# Changing a minibinder for phosphoadenylyl-sulfate reductase

The target was phosphoadenylyl-sulfate reductase (thioredoxin) from Polyangiaceae.

Target sequence: MRITERHLEPLNRRFQGAPPVELLRFVRESFGPRAAIMSSMQRAGTALCHMADRAGLSFDVVFVDTGVLHAETLATRDELARTHPNLRVVTLSPERSFAQQTREEGLLYLSKEGQERCCDLRKSAPLSAIRGRYDALVAALRRGEGGARAKVAPFGLDPANNTLRVHPFASLTGEELDAYFAAHEDALENPLHGMGFRTIGCFPCTTPVLPDEPERAGRWRHLASVEYCGINPVDRGDTDGGVDLDDRYERLFAA

Starting binder sequence: MIIKILDKYEVTILKDENYLFINIHGVPDKEDEEKILKEIKKLFSETDATFYVTLSNGKELKVEK

Predicted structure:
């Protein structure tokens, strides 16, 4: 069956402002093992993973190891895998090492066109390995992040990859996220956040930020007009169209 | 790894195969560029690695061995 934005409207009304754990439970019950969490091991993503695990909900956690992540990010992935028994980390990697890519093509990330190719080679291409494996991908995007994400809803579409996108934290404030970590001592937080990193990506395209700078000022600081790498459809503006799902899901979209 | 050079510049270092990819957080002046490169050479004097050193503005610094 083909799912469009109209089909999502009842679900988005139902889950508008709902506790995030209720949406996580709904997604696990509705999609079973065909729902996964996508996480880059930033604080919102690790809070989401902790919430799912604490609720006894089983998910694969898809993590792209670009080969140029900080050691702290890789250690966070390893600790999450060790301490969250309901979650299973699925690590995806590029075909070439960053050294091999640099030897063959130079420092791609230094120009706008090269950065697009670099992100394709190191993020989008590895992610294609899970095409068709999941019907729903869950991410920790929040409207409070601003920019393109200001429009994020509990349910969205990714027509390019033929998946639903799910955002349990869509209406969560930064203060509520902080309160979650204050209430849950065992929730993992990437140590880079304590070192001035407000957002975390590949090491060549990520710097700390000053307290008075925008949250994403450390991302692609060497390039004008680059804000996102494009693995999230809301960031690409690529949500038009529909998703083809098995008819087993028909009742989820009945008004 | 993340280190501080000249008590002033945070530096992220990644080793991958025989390459050292070194990002300097900030934009040093010409004098500090030279001091930073000297310090990098000193810290990694025992390696045959190929160095890539970049500044926050995207400028690449050439490392002479």
């Amino acid at each position: 069956m083909r799912i469009t934005e109209r089909h999502l409207e009842p679900l988005n009304r139902r889950f508008q402002g709902a506790p995030p754990v209720e949406l996580l439970r709904f997604v696990r019950e509705s999609f079973g093992p065909r729902a996964a969490i996508m996480s880059s091991m930033q604080r919102a993503g690790t809070a989401l993973c902790h919430m799912a695990d604490r609720a006894g909900l089983s998910f694969d956690v898809v993590f792209v190891d670009t080969g140029v992540l900080h050691a702290e990010t890789l250690a966070t992935r390893d600790e999450l895998a060790r301490t969250h028994p309901n979650l299973r980390v699925v690590t995806l990697s590029p075909e070439r090492s960053f050294a091999q890519q640099t030897r063959e093509e130079g420092l791609l990330y230094l120009s706008k066109e090269g950065q697009e190719r670099c992100c394709d080679l190191r993020k989008s291409a590895p992610l294609s390995a899970i095409r068709g494996r999941y019907d729903a991908l869950v991410a920790a995007l929040r409207r409070g992040e601003g920019g393109a994400r200001a429009k994020v809803a509990p349910f969205g579409l990714d027509p390019a990859n033929n998946t639903l996108r799910v955002h349990p934290f869509a209406s969560l404030t930064g203060e509520e996220l902080d309160a979650y970590f204050a209430a849950h001592e065992d929730a993992l937080e990437n140590p880079l956040h304590g070192m001035g990193f407000r957002t975390i990506g590949c090491f060549p395209c990520t710097t700390p930020v000053l307290p008075d700078e925008p949250e994403r000022a450390g991302r692609w600081r060497h390039l004008a007009s680059v804000e996102y790498c494009g693995i999230n459809p809301v960031d690409r503006g690529d949500t038009d169209g529909g998703v083809d799902l098995d008819d087993r899901y028909e009742r989820l979209f009945a008004a | 790894m993340i280190i501080k050079i000249l008590d002033k510049y945070e530096v992220t270092i990644l080793k991958d195969e025989n390459y050292l990819f070194i990002n300097i957080h900030g934009v040093p002046d010409k004098e500090d560029e030279e001091k930073i490169l000297k310090e990098i050479k000193k810290l990694f004097s025992e390696t045959d690695a190929t160095f890539y050193v970049t500044l926050s503005n995207g400028k690449e610094l050439k490392v002479e061995k």

Every complex described here was modeled, and every binding outcome is a prediction rather than a measurement.

## The Ala99 helix and the Met195 patch

The first mutant applied Glu10Ser + Glu17Arg + Gly58Pro to the starting binder, the initial template. Its loop residue Glu17 hydrogen-bonded to target Ser97, touched Ala99 and formed a salt bridge with Arg103; the other two positions were peripheral. Predicted binding was far weaker, with no reliable placement on the target. Arginine facing target Arg103 probably replaced attraction with repulsion.

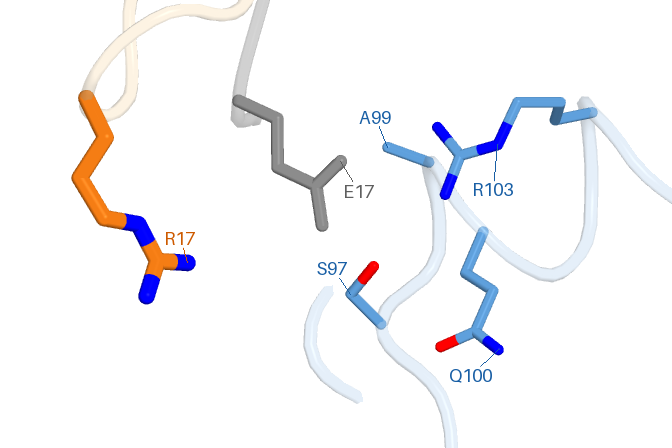
Glu17Arg is overlaid on the template's pose near target Ser97, Ala99 and Arg103, with the old side chain gray, the new one orange and target residues blue. Throughout, dashed lines are the polar contacts of just the one model drawn; a bond that most other predictions lack is treated as absent in the text.

In Ile2Ala + Thr54Asp + Gly58Arg, the original Ile2, on the first strand, lay against target Met195 and Phe197, while Thr54 and Gly58 grazed target Leu110. The calculation disfavored this mutant. Ala2 gained a backbone hydrogen bond to target Glu72 but lost Phe197, perhaps being too short for this hydrophobic patch. Binder Tyr52 also lost its contacts.

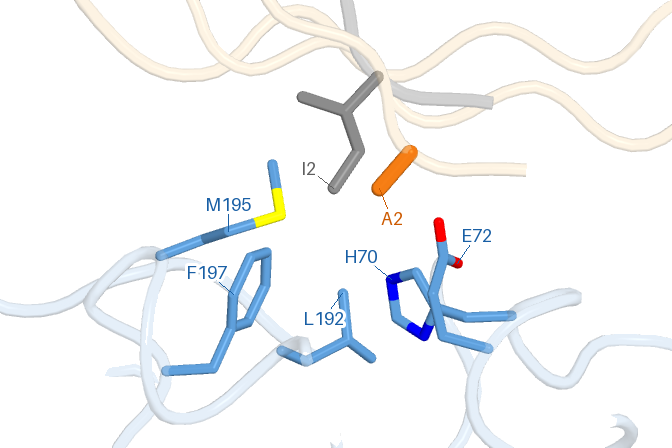
Ile2Ala is shown near target Glu72, Met195 and Phe197.

## The central strands, facing Phe98 and Phe203

Leu14Met + Glu17Tyr + Asn23Phe altered Glu17 again, along with Leu14, which touched target Val68 and Phe203, and Asn23, which hydrogen-bonded to the backbone of target Phe203 and Pro204. By the model, it was much less likely to bind, and its pose was uncertain. Removing polar partners for both Arg103 and the target backbone may have been costly.

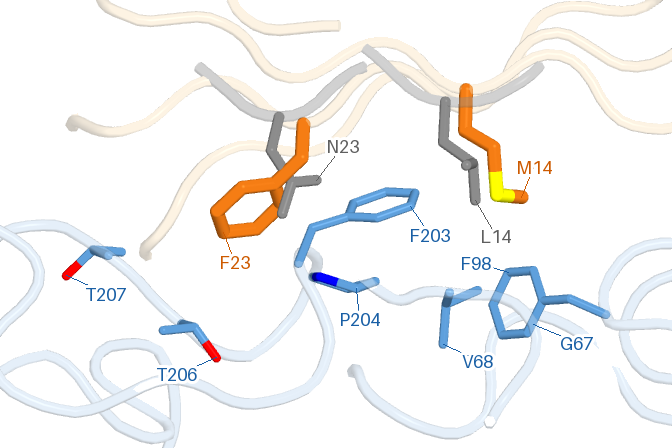
Leu14Met and Asn23Phe are shown near target Val68, Phe203 and Pro204.

Next came Asp16Lys + Tyr19Val + Asn57Asp. Binder Asp16 hydrogen-bonded to the backbone of target Phe98 and Ala99, Tyr19 rested on Ala99, and Asn57 skimmed target His222. Predicted binding weakened. Val19 still reached Ala99, but Lys16 lost the hydrogen bonds. Aspartate can accept bonds from exposed backbone NH groups where a helix begins, a likely role here that lysine cannot fill.

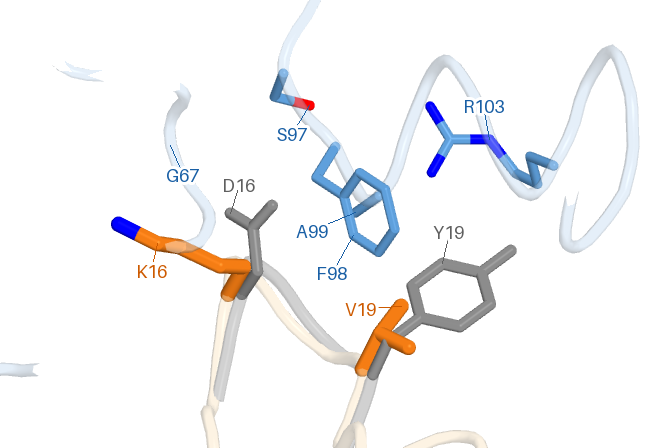
Asp16Lys and Tyr19Val are shown beside target Phe98, Ala99 and Arg103.

Asn18Asp + Phe21Tyr + Ser56Ala involved a central residue, Phe21, which contacted target Phe98, Ala99, Thr102, Leu107 and Phe203. Binder Asn18 had no lasting contact, and Ser56 was marginal. The calculation favored this mutant, and it became the template. Asp18 formed a salt bridge with target Arg103, while Tyr21 hydrogen-bonded to target Thr102 and the Phe98 backbone. Either gain could have helped.

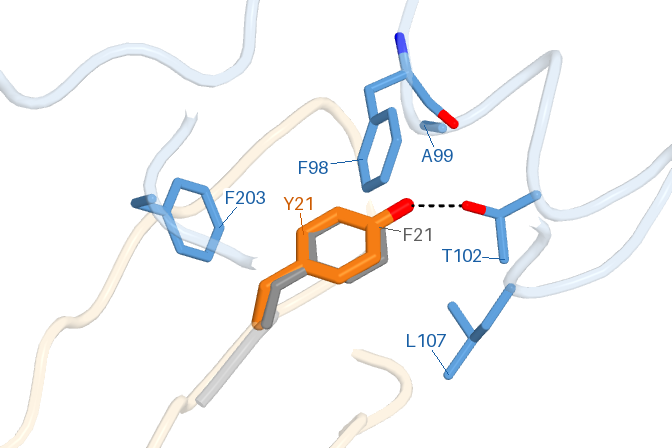
Phe21Tyr is shown among target Phe98, Thr102, Leu107 and Phe203.

## Between His70 and Arg103

Before Ile2Val + His25Asn + Glu60Lys, binder Ile2 touched target His70, Met195 and Phe197, His25 touched target Pro208, and Glu60 brushed target Leu107 and Leu110. Predicted binding fell sharply. Asn25 kept Pro208, but Val2 only skimmed target Glu72 and Met195, again suggesting that a shorter side chain underfilled the patch. Binder Tyr21 also lost its bond to the target backbone.

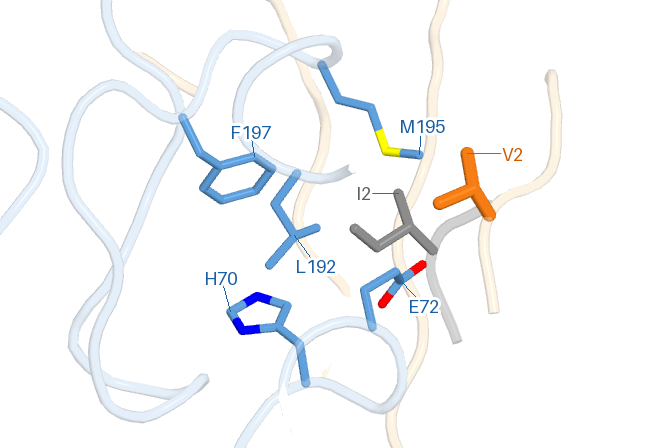
Ile2Val is shown near target His70, Met195 and Phe197.

Leu14Met + Glu17Phe + Tyr21Leu replaced the binder's leucine against target Phe203, its glutamate beside Arg103 and its tyrosine bonded to Phe98 and Thr102. The calculation strongly disfavored it and found no convincing pose. Neither Phe17 nor Leu21 has a hydrogen-bonding side chain, a plausible reason.

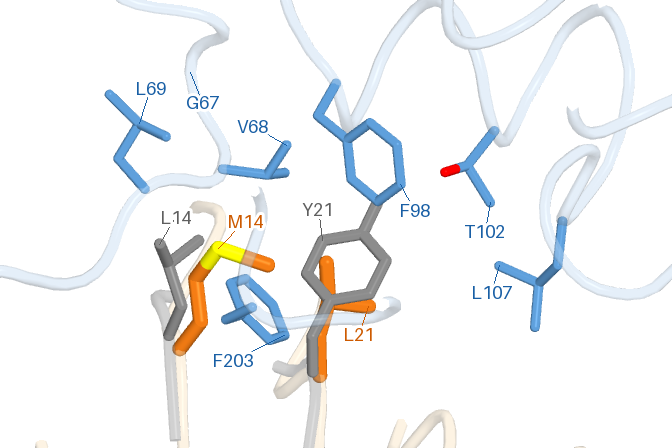
Tyr21Leu and Leu14Met are overlaid on the template's pose near target Val68, Phe98, Thr102 and Phe203.

With Tyr19Asp + Asn57Gly + Gly58Ala, the main contacts at stake were those of binder Tyr19 with target Ala99, Thr102 and Arg103; the two loop residues only grazed the target. This mutant was far less likely to bind, by the model. Asp19 hardly reached Ala99, and binder Asp18 lost its salt bridge. Despite the nearby arginine, position 19 apparently needed nonpolar surface more than charge.

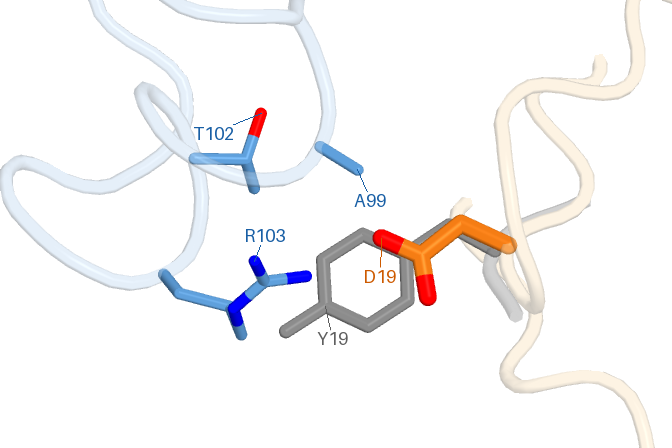
Tyr19Asp is shown beside target Ala99, Thr102 and Arg103.

## Outlying positions and the Phe203 loop

Ile3Phe + Val27Thr changed a strand residue and a loop residue, neither in regular contact with the target. Predicted binding was weaker. The replacements made no lasting contacts either, so the interface offered no explanation.

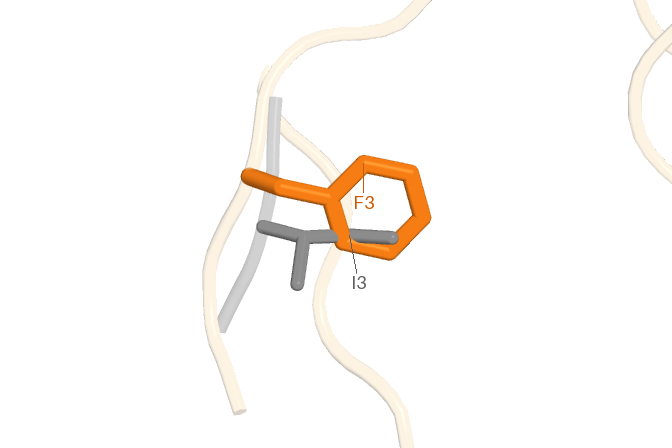
Ile3Phe is shown with no target residue close enough to draw.

Asn23His + His25Tyr changed binder Asn23, which lay against target Phe203 and bonded to its backbone, and His25, which touched target Pro208. Predicted binding was stronger, making this the template. His23 contacted target Phe203 and Pro204. Tyr25 lay against target Phe197, Thr207 and Pro208 and hydrogen-bonded to His70 and the Phe203 backbone, so its longer reach probably helped. Binder Thr54 also gained a hydrogen bond to target Tyr109.

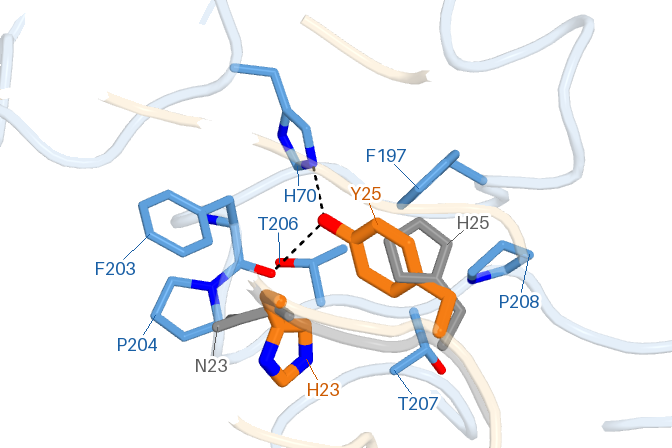
His25Tyr and Asn23His are shown near target His70, Phe197, Phe203 and Pro208.

His23Met + Thr54Trp then replaced the histidine against target Phe203 and Pro204 and the threonine bonded to target Tyr109. It was heavily disfavored by the calculation. Trp54 spread across target Leu107, Tyr109 and Leu110, but Met23 lost Phe203, and binder Tyr21 and Tyr25 lost their bonds to the target backbone. The bulky tryptophan may have disturbed the fit.

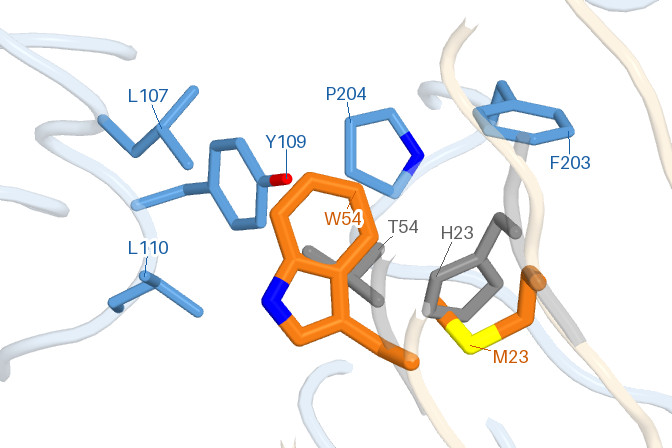
Thr54Trp and His23Met are shown near target Leu107, Tyr109, Leu110 and Pro204.

## Around Thr102, and across to Phe197

In Glu17Gln + Tyr21Phe + Tyr52Asp, the old Glu17 paired with target Arg103, Tyr21 bonded to target Phe98 and Thr102, and Tyr52 covered target Thr102 and Leu107. The model rated binding less likely. Gln17 hydrogen-bonded to Arg103 without the charge pairing, Phe21 lacked the hydrogen bonds, and Asp52 kept only Leu107. Each loss could have contributed.

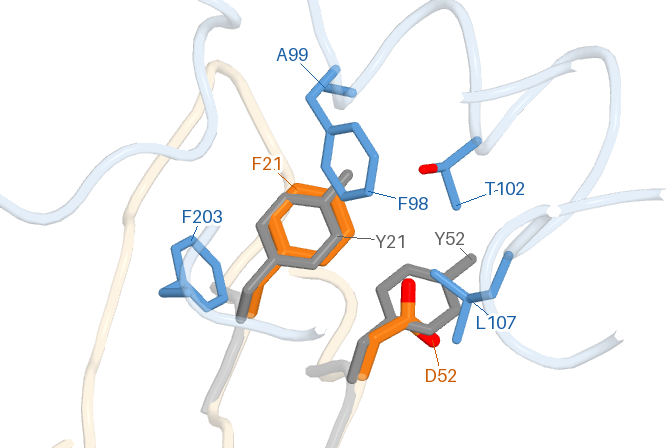
Tyr21Phe and Tyr52Asp are shown near target Phe98, Thr102 and Leu107.

Ile3Phe + Glu10Leu + Tyr19Ile changed the noncontacting Ile3, a glutamate brushing target Met195 and Pro208, and the tyrosine over target Ala99, Thr102 and Arg103. Predicted binding strengthened, and this mutant became the template. Ile19 kept Ala99 and Thr102, Leu10 stayed marginal, and Phe3 stayed clear of the target. Binder Ile2 gained contact with target Leu192 and a backbone bond to Glu72, while Thr54 lost target Tyr109. Isoleucine may have suited its strand, though no single change could be credited.

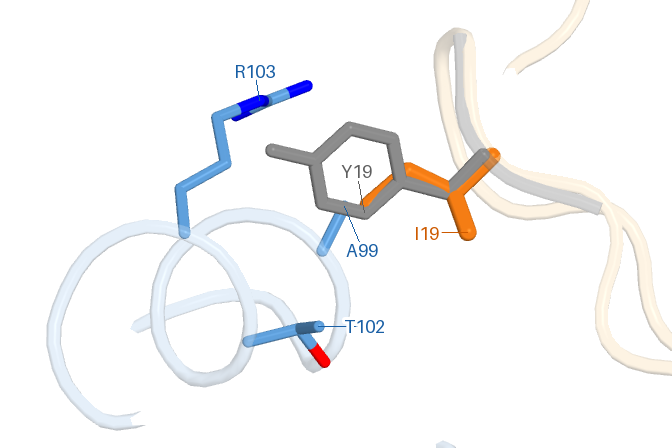
Tyr19Ile is shown beside target Ala99, Thr102 and Arg103.

Tyr21Arg + His23Phe replaced two central-strand residues that both touched target Phe203, with Tyr21 also bonded to Phe98 and Thr102. Much weaker binding was predicted. Phe23 preserved the histidine's contacts, but Arg21 retained only target Phe98, and binder Asp18 lost its salt bridge. A flexible, positively charged side chain probably fitted poorly among the target's aromatic rings.

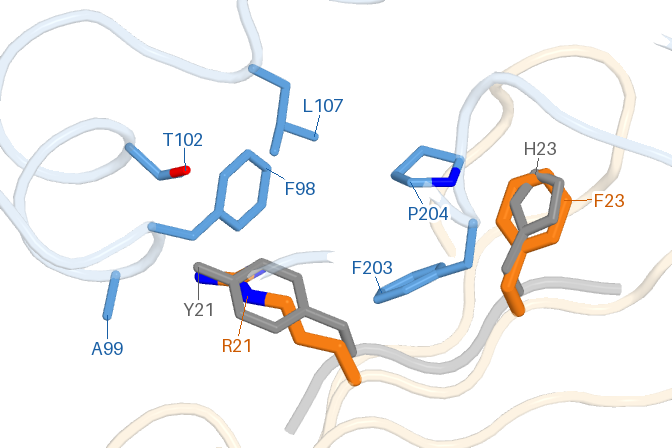
Tyr21Arg and His23Phe are shown near target Phe98, Thr102, Phe203 and Pro204.

Leu14Phe + Tyr21Phe enlarged the leucine against target Val68 and Phe203 and removed the hydroxyl bonded to target Phe98 and Thr102. The calculation disfavored the pair. Phe14 added target Gly67 and Phe21 added Leu107, but the hydrogen bonds at position 21 were gone. Extra nonpolar contact apparently did not compensate.

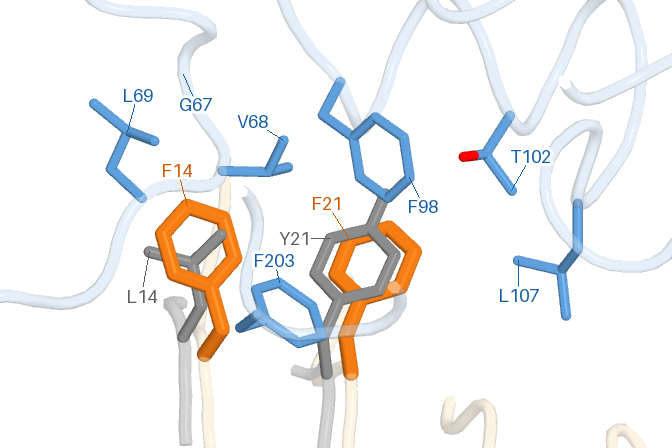
Tyr21Phe and Leu14Phe are shown near target Val68, Phe98, Thr102 and Phe203.

Ile2Phe + Tyr21Arg + Glu60Asp changed binder Ile2, nestled among target His70, Glu72, Leu192, Met195 and Phe197, plus the hydrogen-bonded Tyr21 and peripheral Glu60. Binding became far less likely, by the model, and no dependable pose emerged. Arg21 was again suspect, leaving the effect of Phe2 unresolved.

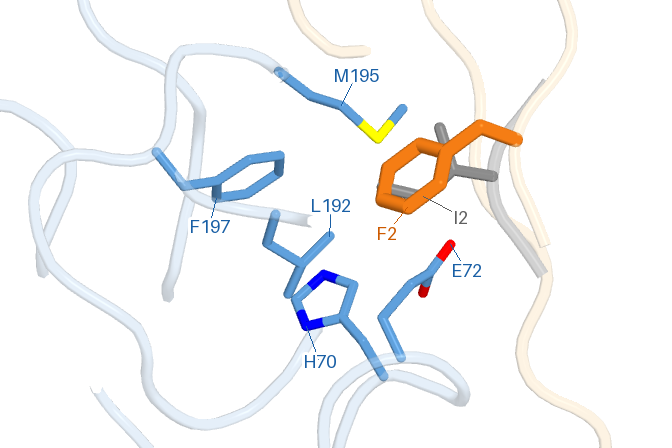
Ile2Phe is shown near target His70, Leu192, Met195 and Phe197.

## What the target wants from a binder

The best design carried Ile3Phe + Glu10Leu + Asn18Asp + Tyr19Ile + Phe21Tyr + Asn23His + His25Tyr + Ser56Ala. Its interface was confidently modeled, and its predicted binding was far stronger than the starting binder's.

Final binder sequence: MIFKILDKYLVTILKDEDILYIHIYGVPDKEDEEKILKEIKKLFSETDATFYVTLANGKELKVEK

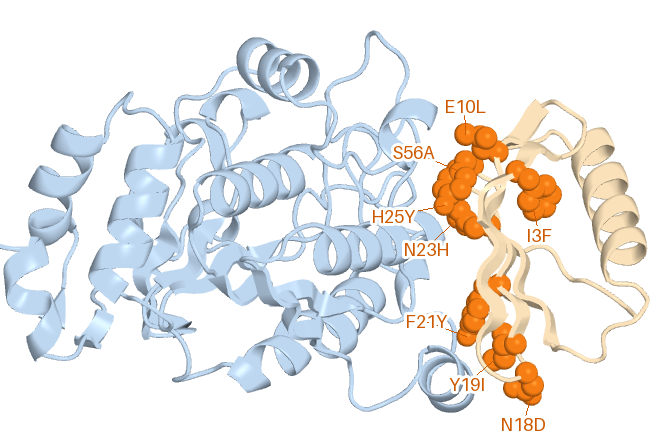
The final complex shows the target in pale blue, the binder in pale orange and side chains differing from the start as orange spheres.

Although changes were always tested in groups, the predictions favored a consistent pattern. Acidic binder residues suited the target's Ala99 helix, with Asp16 at its backbone and Glu17 and Asp18 at Arg103. Tyrosines at binder positions 21 and 25 combined ring contacts with hydrogen bonds, the former to target Phe98 and Thr102, the latter to His70 and Phe203. Binder Thr12, Leu14 and His23 surrounded target Phe203, Ile2 filled the Met195 patch, and Ile19 and Tyr52 covered Thr102 and its neighbors.

The predictions argued against positive charge at binder positions 16, 17 or 21, aspartate at 19 or 52, a shorter residue at 2, tryptophan at 54, and giving up the hydroxyl of Tyr21.